Sequence edits in a minibinder against a GNAT family acetyltransferase

The target was an acetyltransferase (GNAT) family protein: MGTSLAEIDVRHTAADSPEAAELLREYVTELVRRLQGSEPSSAEVDAAQAEQPNDDLTPPDGAFLLAYTAGRAAGCAGVRRLDTHTWELKRMFVRPSSRGLGVGRRLLEVAEEHARESGAETMVLDTRSDLIEARTLYAAHGYVEVSDYNGSVYADHWFAKLLT

The starting minibinder was: PPPPYGFLYILLQKMAPSMPPEEFQEFYEFIERLEAGARAGNTEKSPDDRRVARKMRRRIRQL

Co-folded model of the target and the binder:
């Protein structure tokens, strides 16, 4: 019994709340950095943020989650309904200082529980090949690779999991 | 308000120096279709748009 996990509190919140907005801008900044291979300008982040609207991450056909460790926001995830049976995980992001603590796992668990309670039979997501930790997380939680379901120009891998 | 796919145009401009003109035009028109779809409330992509998206994704990876 070597290590206890840090306590991680995951809460439903509005995607436009101040804490959510801060994390979402960090998420978009990291996305742009990876896509273009250089530090983004504020104008580049603004343009990319406008491409990432969050209004569908709102009840009843969506949700947004914040994770806290030691009383500080550590990460986020959102979910949205795609159709009667399918929900999509989006905006999975863990602050670099909070990585390796199980935050992503907890966000994923709560997101799946919410989707299942909302009637989802399947959860889908897309991700980038250079996000190796995220891909490892999804594989460990029963996600299997599927074909490109959304045509995203930014993603390299698509995953699905039956929630029933 | 910013255009719905403004960052894609930024990436396209970054890729332009290394791109044949016909491919640049293909990607530009694809983003225009994405913008038209977003403004009309329809984000579904046709099979041809999915093909162009795969092609553009490959180029973005080369940045």
């Amino acid at each position: 019994m070597g290590t206890s996990l840090a306590e991680i509190d995951v809460r439903h919140t509005a995607a436009d709340s101040p804490e959510a907005a801060e994390l979402l801008r960090e998420y978009v900044t990291e996305l742009v950095r990876r896509l273009q291979g250089s530090e983004p300008s504020s104008a580049e982040v603004d343009a990319a943020q406008a491409e990432q609207p969050n209004d569908d991450l709102t009840p009843p056909d969506g949700a947004f989650l914040l994770a806290y460790t030691a009383g500080r926001a550590a990460g986020c995830a959102g979910v949205r309904r795609l159709d009667t049976h399918t929900w999509e995980l989006k905006r999975m992001f863990v602050r670099p200082s909070s990585r390796g603590l199980g935050v992503g796992r907890r966000l994923l668990e709560v997101a799946e529980e919410h989707a299942r309670e909302s009637g989802a039979e399947t959860m889908v997501l897309d991700t980038r090949s250079d996000l190796i930790e995220a891909r490892t997380l999804y594989a460990a939680h029963g996600y299997v690779e599927v074909s490109d379901y959304n045509g995203s120009v930014y993603a390299d891998h698509w995953f699905a999991k039956l929630l029933t | 308000p910013p255009p719905p796919y403004g960052f894609l145009y930024i990436l396209l401009q970054k890729m332009a120096p290394s791109m044949p003109p016909e491919e640049f035009q293909e990607f530009y028109e694809f983003i225009e279709r994405l913008e038209a779809g977003a403004r009309a409330g329809n984000t579904e992509k046709s099979p041809d748009d999915r093909r162009v998206a795969r092609k553009m994704r490959r180029r973005i990876r080369q940045l």

All structures and binding effects described here were computed rather than measured.

Variant 1 introduced p.Leu63Phe into the starting design, the initial template (the best design so far). The binder's terminal Leu63 lay against target Gln36. Predicted binding was essentially unchanged, and the edit was not kept. Phe63 met the same glutamine, as now did binder Leu11, so the larger ring apparently offered no net advantage.

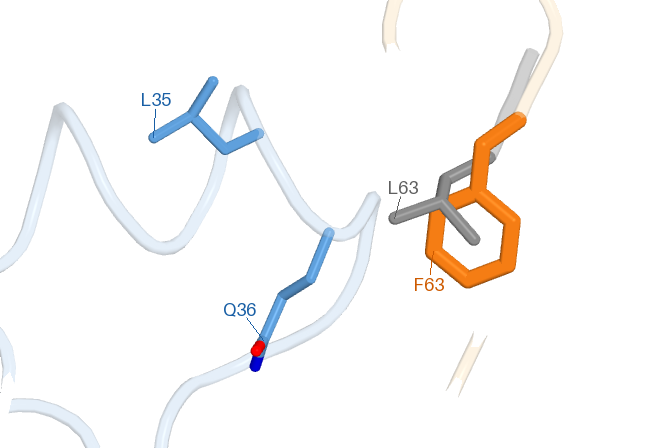
The p.Leu63Phe edit, with the old side chain in gray, the new one in orange and target Leu35 and Gln36 in blue. The close-ups each come from a single predicted structure, whose polar contacts are dashed; the text goes by what most predictions agree on, which may be fewer bonds.

Variant 2, p.Lys45Ala, shortened a loop lysine that rested against target Gly151. Predicted binding was weaker, and the template stood. Ala45 made no stable target contact, and binder Lys14 lost its contact with target Gln36. Alanine was probably too short to reach the target loop.

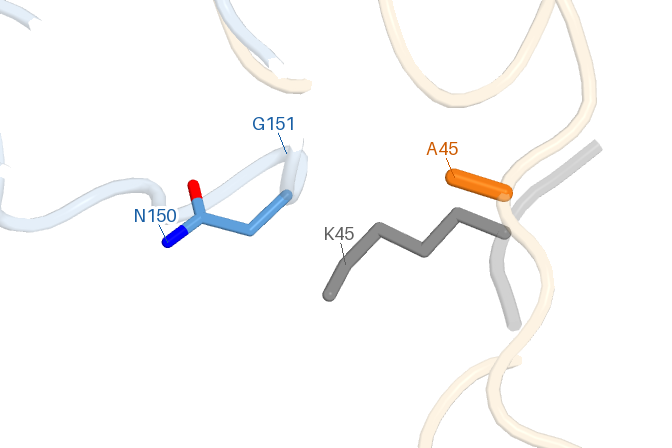
The p.Lys45Ala edit beside target Asn150 and Gly151.

Variant 3 carried p.Phe7Tyr/p.Ile60Val/p.Leu63Gln. Binder Phe7, in helix 1, sat among target Val32, Ala47, Ala48 and Tyr154 and made a backbone hydrogen bond to Glu51. Ile60, in binder helix 3, touched target Val153, and Leu63 touched target Gln36. The combination weakened predicted binding and was dropped. Tyr7 kept the old contacts and added a hydrogen bond to target Gln36, but Val60 and Gln63 only grazed the target. Binder Gly6 gained a backbone hydrogen bond to target Glu51, while binder Tyr5 and Ile10 lost their contacts. Lost packing may have outweighed the new bonds, although no edit was isolated.

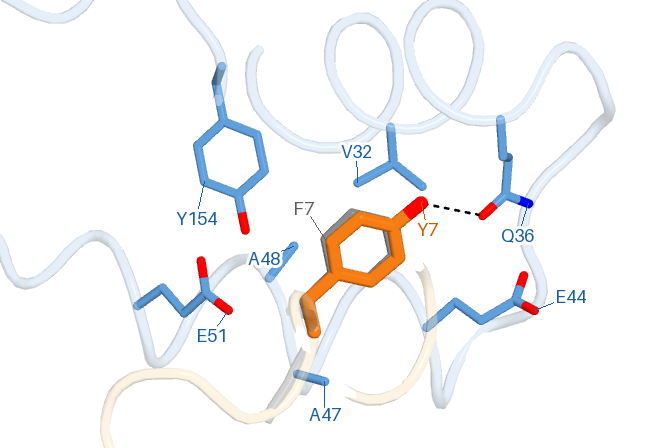
The p.Phe7Tyr edit among target Val32, Gln36, Ala47, Ala48 and Tyr154.

Variant 4 carried p.Leu8Ile/p.Lys14Gln/p.Arg57Leu. In binder helix 1, Leu8 contacted target Val153, Tyr154 and Glu51, while Lys14 touched target Gln36 and formed a salt bridge with Glu44. In helix 3, Arg57 paired with target Asp148, hydrogen-bonded to the backbone of Ser152 and Ala155, and lay against Val153 and Trp158. Predicted binding was far weaker, and the edits were discarded. The complex could not be modelled reliably. Leucine cannot supply arginine's charge or hydrogen bonds, which made position 57 a plausible cause, though the other edits may have contributed.

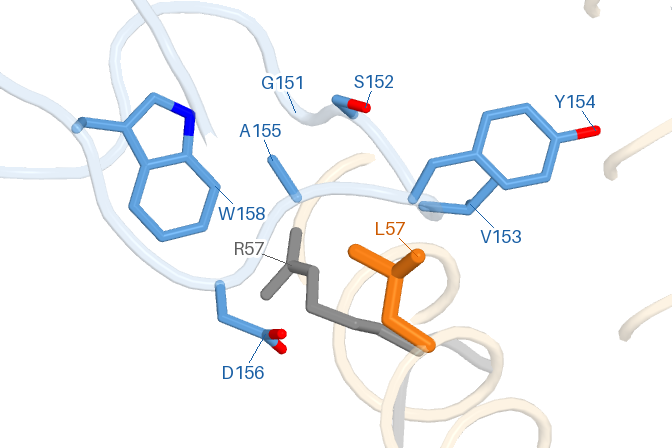
The p.Arg57Leu edit near target Ser152, Val153, Ala155 and Trp158, with the variant superposed on the template's pose.

Variant 5, p.Ala53Glu, replaced a helix 3 alanine that lightly brushed target Gly151 and Val153. This edit alone made predicted binding far weaker and was rejected. No dependable binding orientation emerged. Glutamate probably crowded the target loop and may have been repelled by target Asp148.

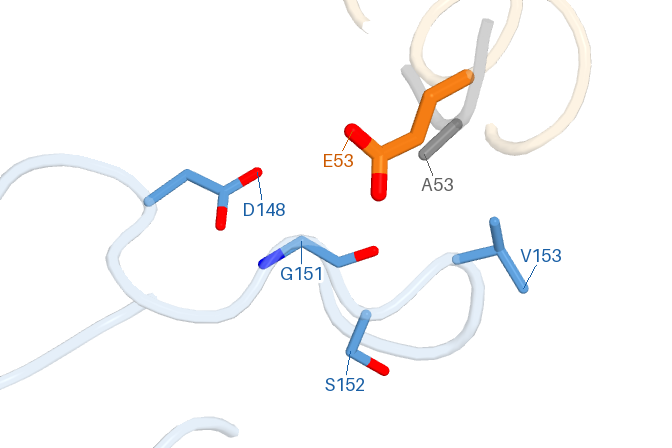
The p.Ala53Glu edit with target Asp148, Gly151, Ser152 and Val153.

Variant 6 combined p.Glu32Gln/p.Ile60Leu/p.Leu63Gln. Binder Glu32, in helix 2, had no stable target partner, whereas Ile60 and Leu63 met target Val153 and Gln36, respectively. Binding was predicted to be weaker, so the template remained. Leu60 only skimmed target Leu35 and Val153, neither new glutamine engaged the target, and binder Ile10 and Lys14 lost packing contacts. As in variant 3, looser contact near the binder's C terminus was a possible explanation.

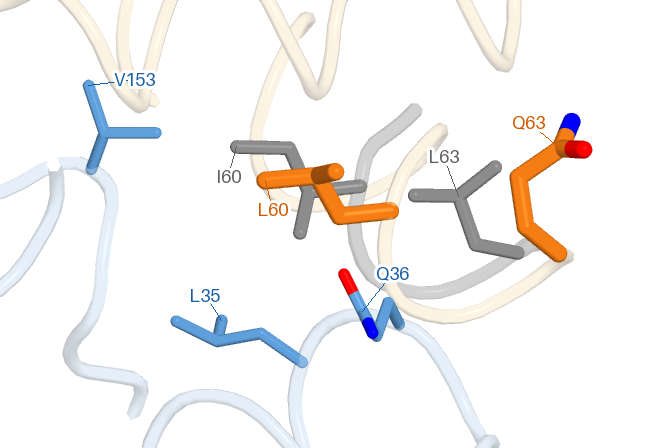
The p.Ile60Leu/p.Leu63Gln edits near target Leu35, Gln36 and Val153.

Variant 7, p.Arg50Tyr, changed a helix 3 arginine that formed a salt bridge with target Asp148, hydrogen-bonded to the backbone of Asp148 and Tyr149, and touched Asn150. Predicted binding was stronger, and this variant became the template. Tyr50 lay along target Asp148 through Gly151 and hydrogen-bonded to the backbone of Tyr149 and Asn150, while binder Ala53 settled against target Gly151. A broad ring that covered the loop and still allowed hydrogen bonding seemed to be worth more than the salt bridge.

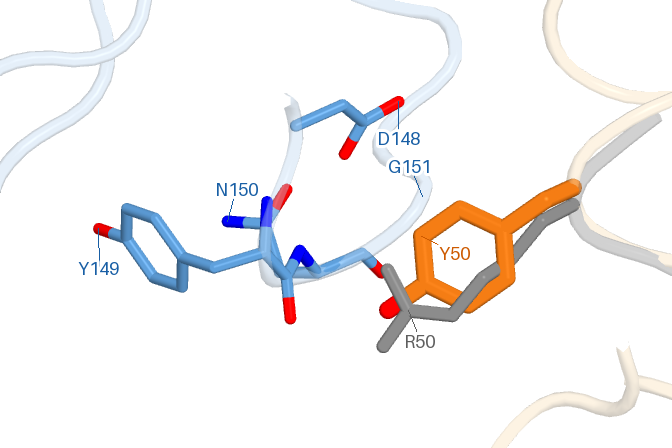
The p.Arg50Tyr edit beside target Asp148, Tyr149, Asn150 and Gly151.

Variant 8, p.Ile10Ser, altered a helix 1 residue that leaned on target Glu44. Predicted binding hardly moved, and isoleucine was retained. Ser10 had no stable contact, but binder Phe7 gained one with target Leu35. The isoleucine contact was presumably minor or compensated.

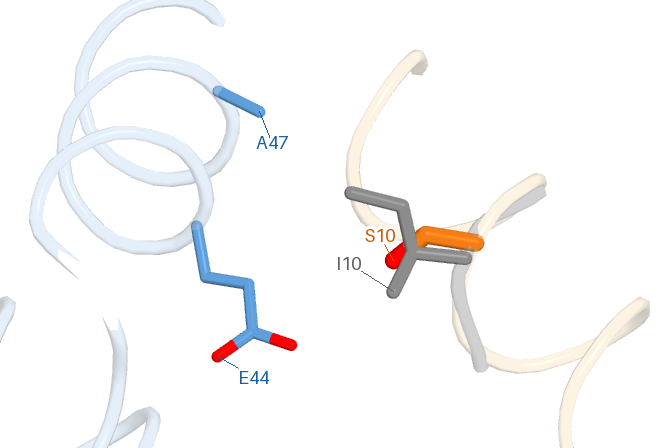
The p.Ile10Ser edit near target Glu44 and Ala47.

Variant 9, p.Gly6Ala, added a methyl group where helix 1 grazed target Ala47 and Glu51. With predicted binding about the same, the edit was not adopted. Ala6 rested against target Ala47, while binder Ala53 lost its contact with target Gly151, so a small gain and loss may have cancelled.

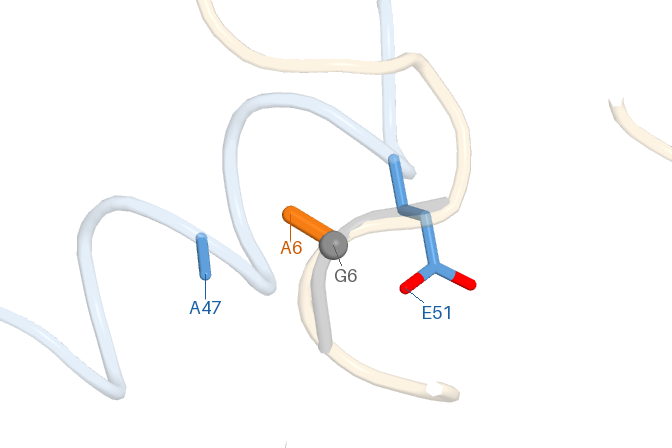
The p.Gly6Ala edit near target Ala47 and Glu51.

Variant 10, p.Pro4Ala, replaced a proline in the N-terminal loop that made only glancing contact with target Ala50 and Glu51. Predicted binding strengthened, and Ala4 joined Tyr50 in the template. Ala4 touched the same residues just as lightly, and binder Ala53 lost its contact with target Gly151, so the contacts did not explain the gain. Removing proline frees a backbone amide and relaxes the chain, which might have helped.

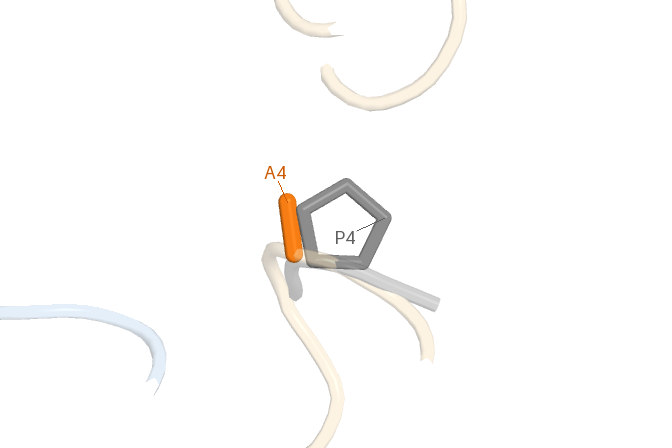
The p.Pro4Ala edit, with no target residue close enough to be drawn.

Variant 11, p.Tyr5Lys, changed the neighbouring loop residue, which lay against target Glu51. Far weaker predicted binding followed, and the template was kept. Lys5 did not pair with that glutamate and only brushed target Ala47. The site appeared to favor an aromatic surface over a complementary charge.

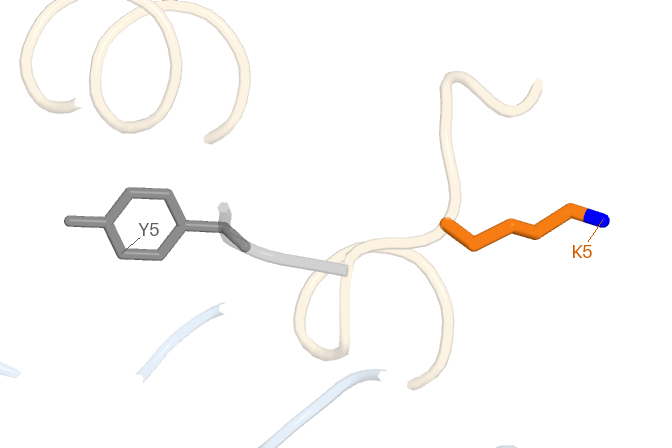
The p.Tyr5Lys edit, with the old binder superposed on the new pose and no target residue close enough to be drawn.

Variant 12 carried p.Phe30Tyr/p.Tyr50Gln/p.Arg61Pro. Binder Phe30, in helix 2, touched target Val153. In helix 3, Tyr50 covered target Asp148 through Gly151, and Arg61 formed a salt bridge with target Asp156. The set was predicted to bind far more weakly and was discarded. Tyr30 still met target Val153, but Gln50 had no stable contact, and Pro61 made a backbone hydrogen bond to target Arg128. Binder Leu11, Ile60 and Gln62 gained contacts while Ile10 and Lys45 lost packing, suggesting a shifted interface. Losing the Tyr50 ring and placing proline in a helix could both have contributed.

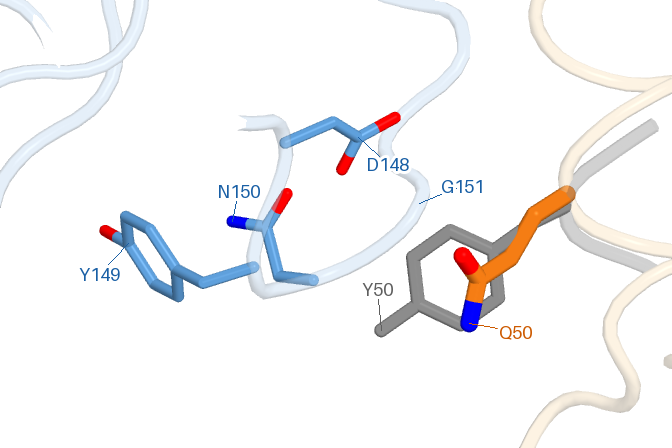
The p.Tyr50Gln edit beside target Asp148 through Gly151.

Variant 13 combined p.Gly6Ala/p.Lys45Leu/p.Tyr50Arg. Binder Gly6 skimmed target Ala47 and Glu51, Lys45 touched target Gly151 and hydrogen-bonded to the Asn150 backbone, and Tyr50 lay along the same target loop. Predicted binding was far weaker, and none of the edits was kept. Ala6 met target Ala47, Leu45 kept its packing but lost the hydrogen bond, and Arg50 bonded to target Asp148 and Tyr149 without covering the loop. Binder Met56 also parted from target Val153. Because p.Gly6Ala alone had been neutral, positions 45 and 50 were the likelier causes.

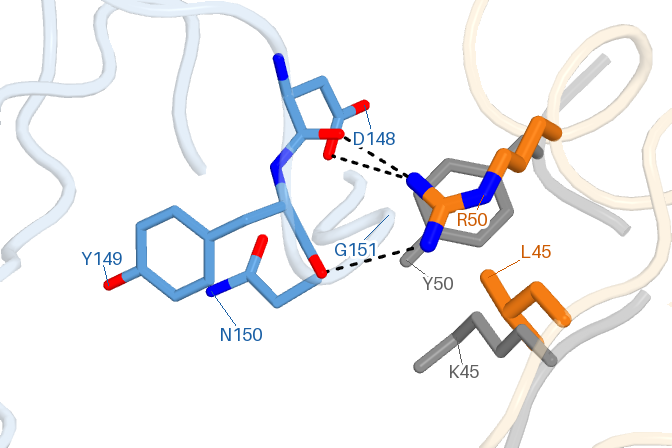
The p.Lys45Leu/p.Tyr50Arg edits beside target Asp148 through Gly151.

Variant 14, p.Arg61Glu, reversed the charge of the residue paired with target Asp156. There was no appreciable change in predicted binding, and arginine stayed. Glu61 placed a negative charge near the aspartate, so this pairing probably mattered little, perhaps because water screened it.

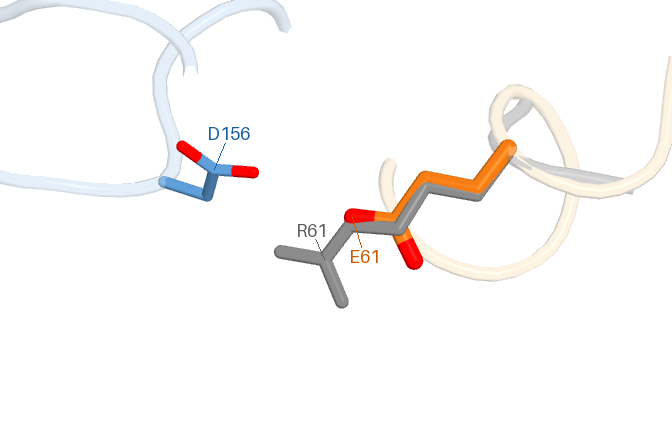
The p.Arg61Glu edit near target Asp156.

Variant 15 carried p.Tyr5Phe/p.Leu8Met/p.Gly37Ala. Binder Tyr5 rested on target Glu51, Leu8 made a backbone hydrogen bond to that residue and touched target Val153 and Tyr154, and Gly37, in helix 2, had no stable target contact. Predicted binding was stronger, and all three edits entered the template. Phe5 and Met8 preserved those contacts, Met8 also lay against target Glu51, and Ala37 remained unengaged. Binder Pro3 reached target Glu51 and Pro53, and Ala4 formed a backbone-to-backbone hydrogen bond with target Ala50, although Phe7 lost its bond to target Glu51. A closer fit of the N-terminal segment may explain the gain, which could not be assigned to one edit.

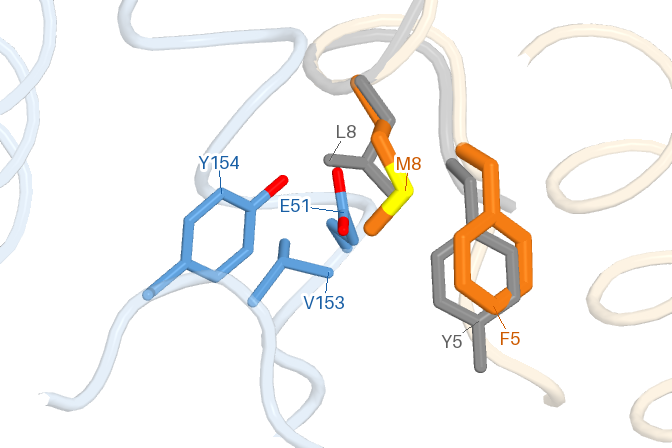
The p.Tyr5Phe/p.Leu8Met edits with target Glu51, Val153 and Tyr154.

Variant 16 carried p.Pro1Tyr/p.Pro3Ile/p.Ile60Trp. In the binder's N-terminal loop, Pro1 grazed target Pro53 and Asp55, and Pro3 lay against target Glu51 and Pro53; binder Ile60 touched target Val153. Predicted binding became far weaker, leaving the template in place. Tyr1 only brushed target Asp55, Ile3 kept proline's partners, and Trp60 met target Val153 and Tyr154. However, binder Ala4 lost its hold on target Ala50, and Met8 its packing against target Glu51. A less rigid N terminus or the bulky tryptophan may have disturbed the fit.

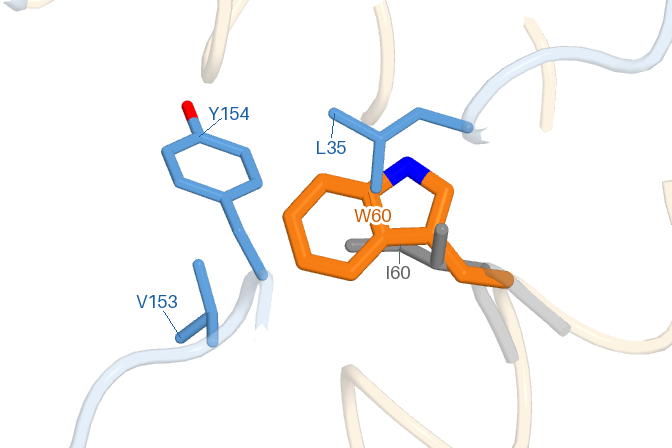
The p.Ile60Trp edit near target Leu35, Val153 and Tyr154.

The best design overall was variant 15, with far stronger predicted binding than the start and a confidently modelled interface. It carried p.Pro4Ala/p.Tyr5Phe/p.Leu8Met/p.Gly37Ala/p.Arg50Tyr, giving the sequence: PPPAFGFMYILLQKMAPSMPPEEFQEFYEFIERLEAAARAGNTEKSPDDYRVARKMRRRIRQL

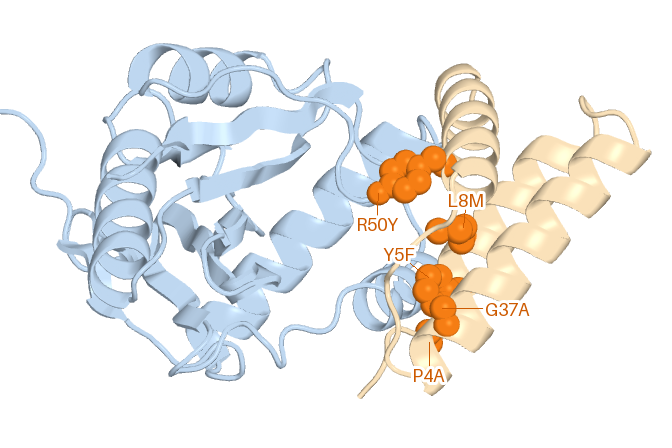
The final complex, with the target in pale blue, the binder in pale orange and side chains differing from the start as orange spheres.

The predictions favored a binder that held both the target loop from Asp148 to Ala155 and the target helix around Ala47 to Glu51. Against the loop, they favored tyrosine at binder position 50, a small residue at 53, lysine at 45 and probably arginine at 57, with the long polar side chains hydrogen-bonding to the target backbone. Hydrophobic binder residues Met8, Phe30, Met56 and Ile60 surrounded target Val153. Against the helix, the favored arrangement had alanine at binder position 4, an aromatic ring at 5 and phenylalanine at 7. Positions 6, 10, 61 and 63 tolerated the single edits tried. The predictions argued against glutamate at 53, lysine at 5 and alanine at 45 and, on the evidence of combined edits, against replacing Tyr50, Arg57 or Ile60.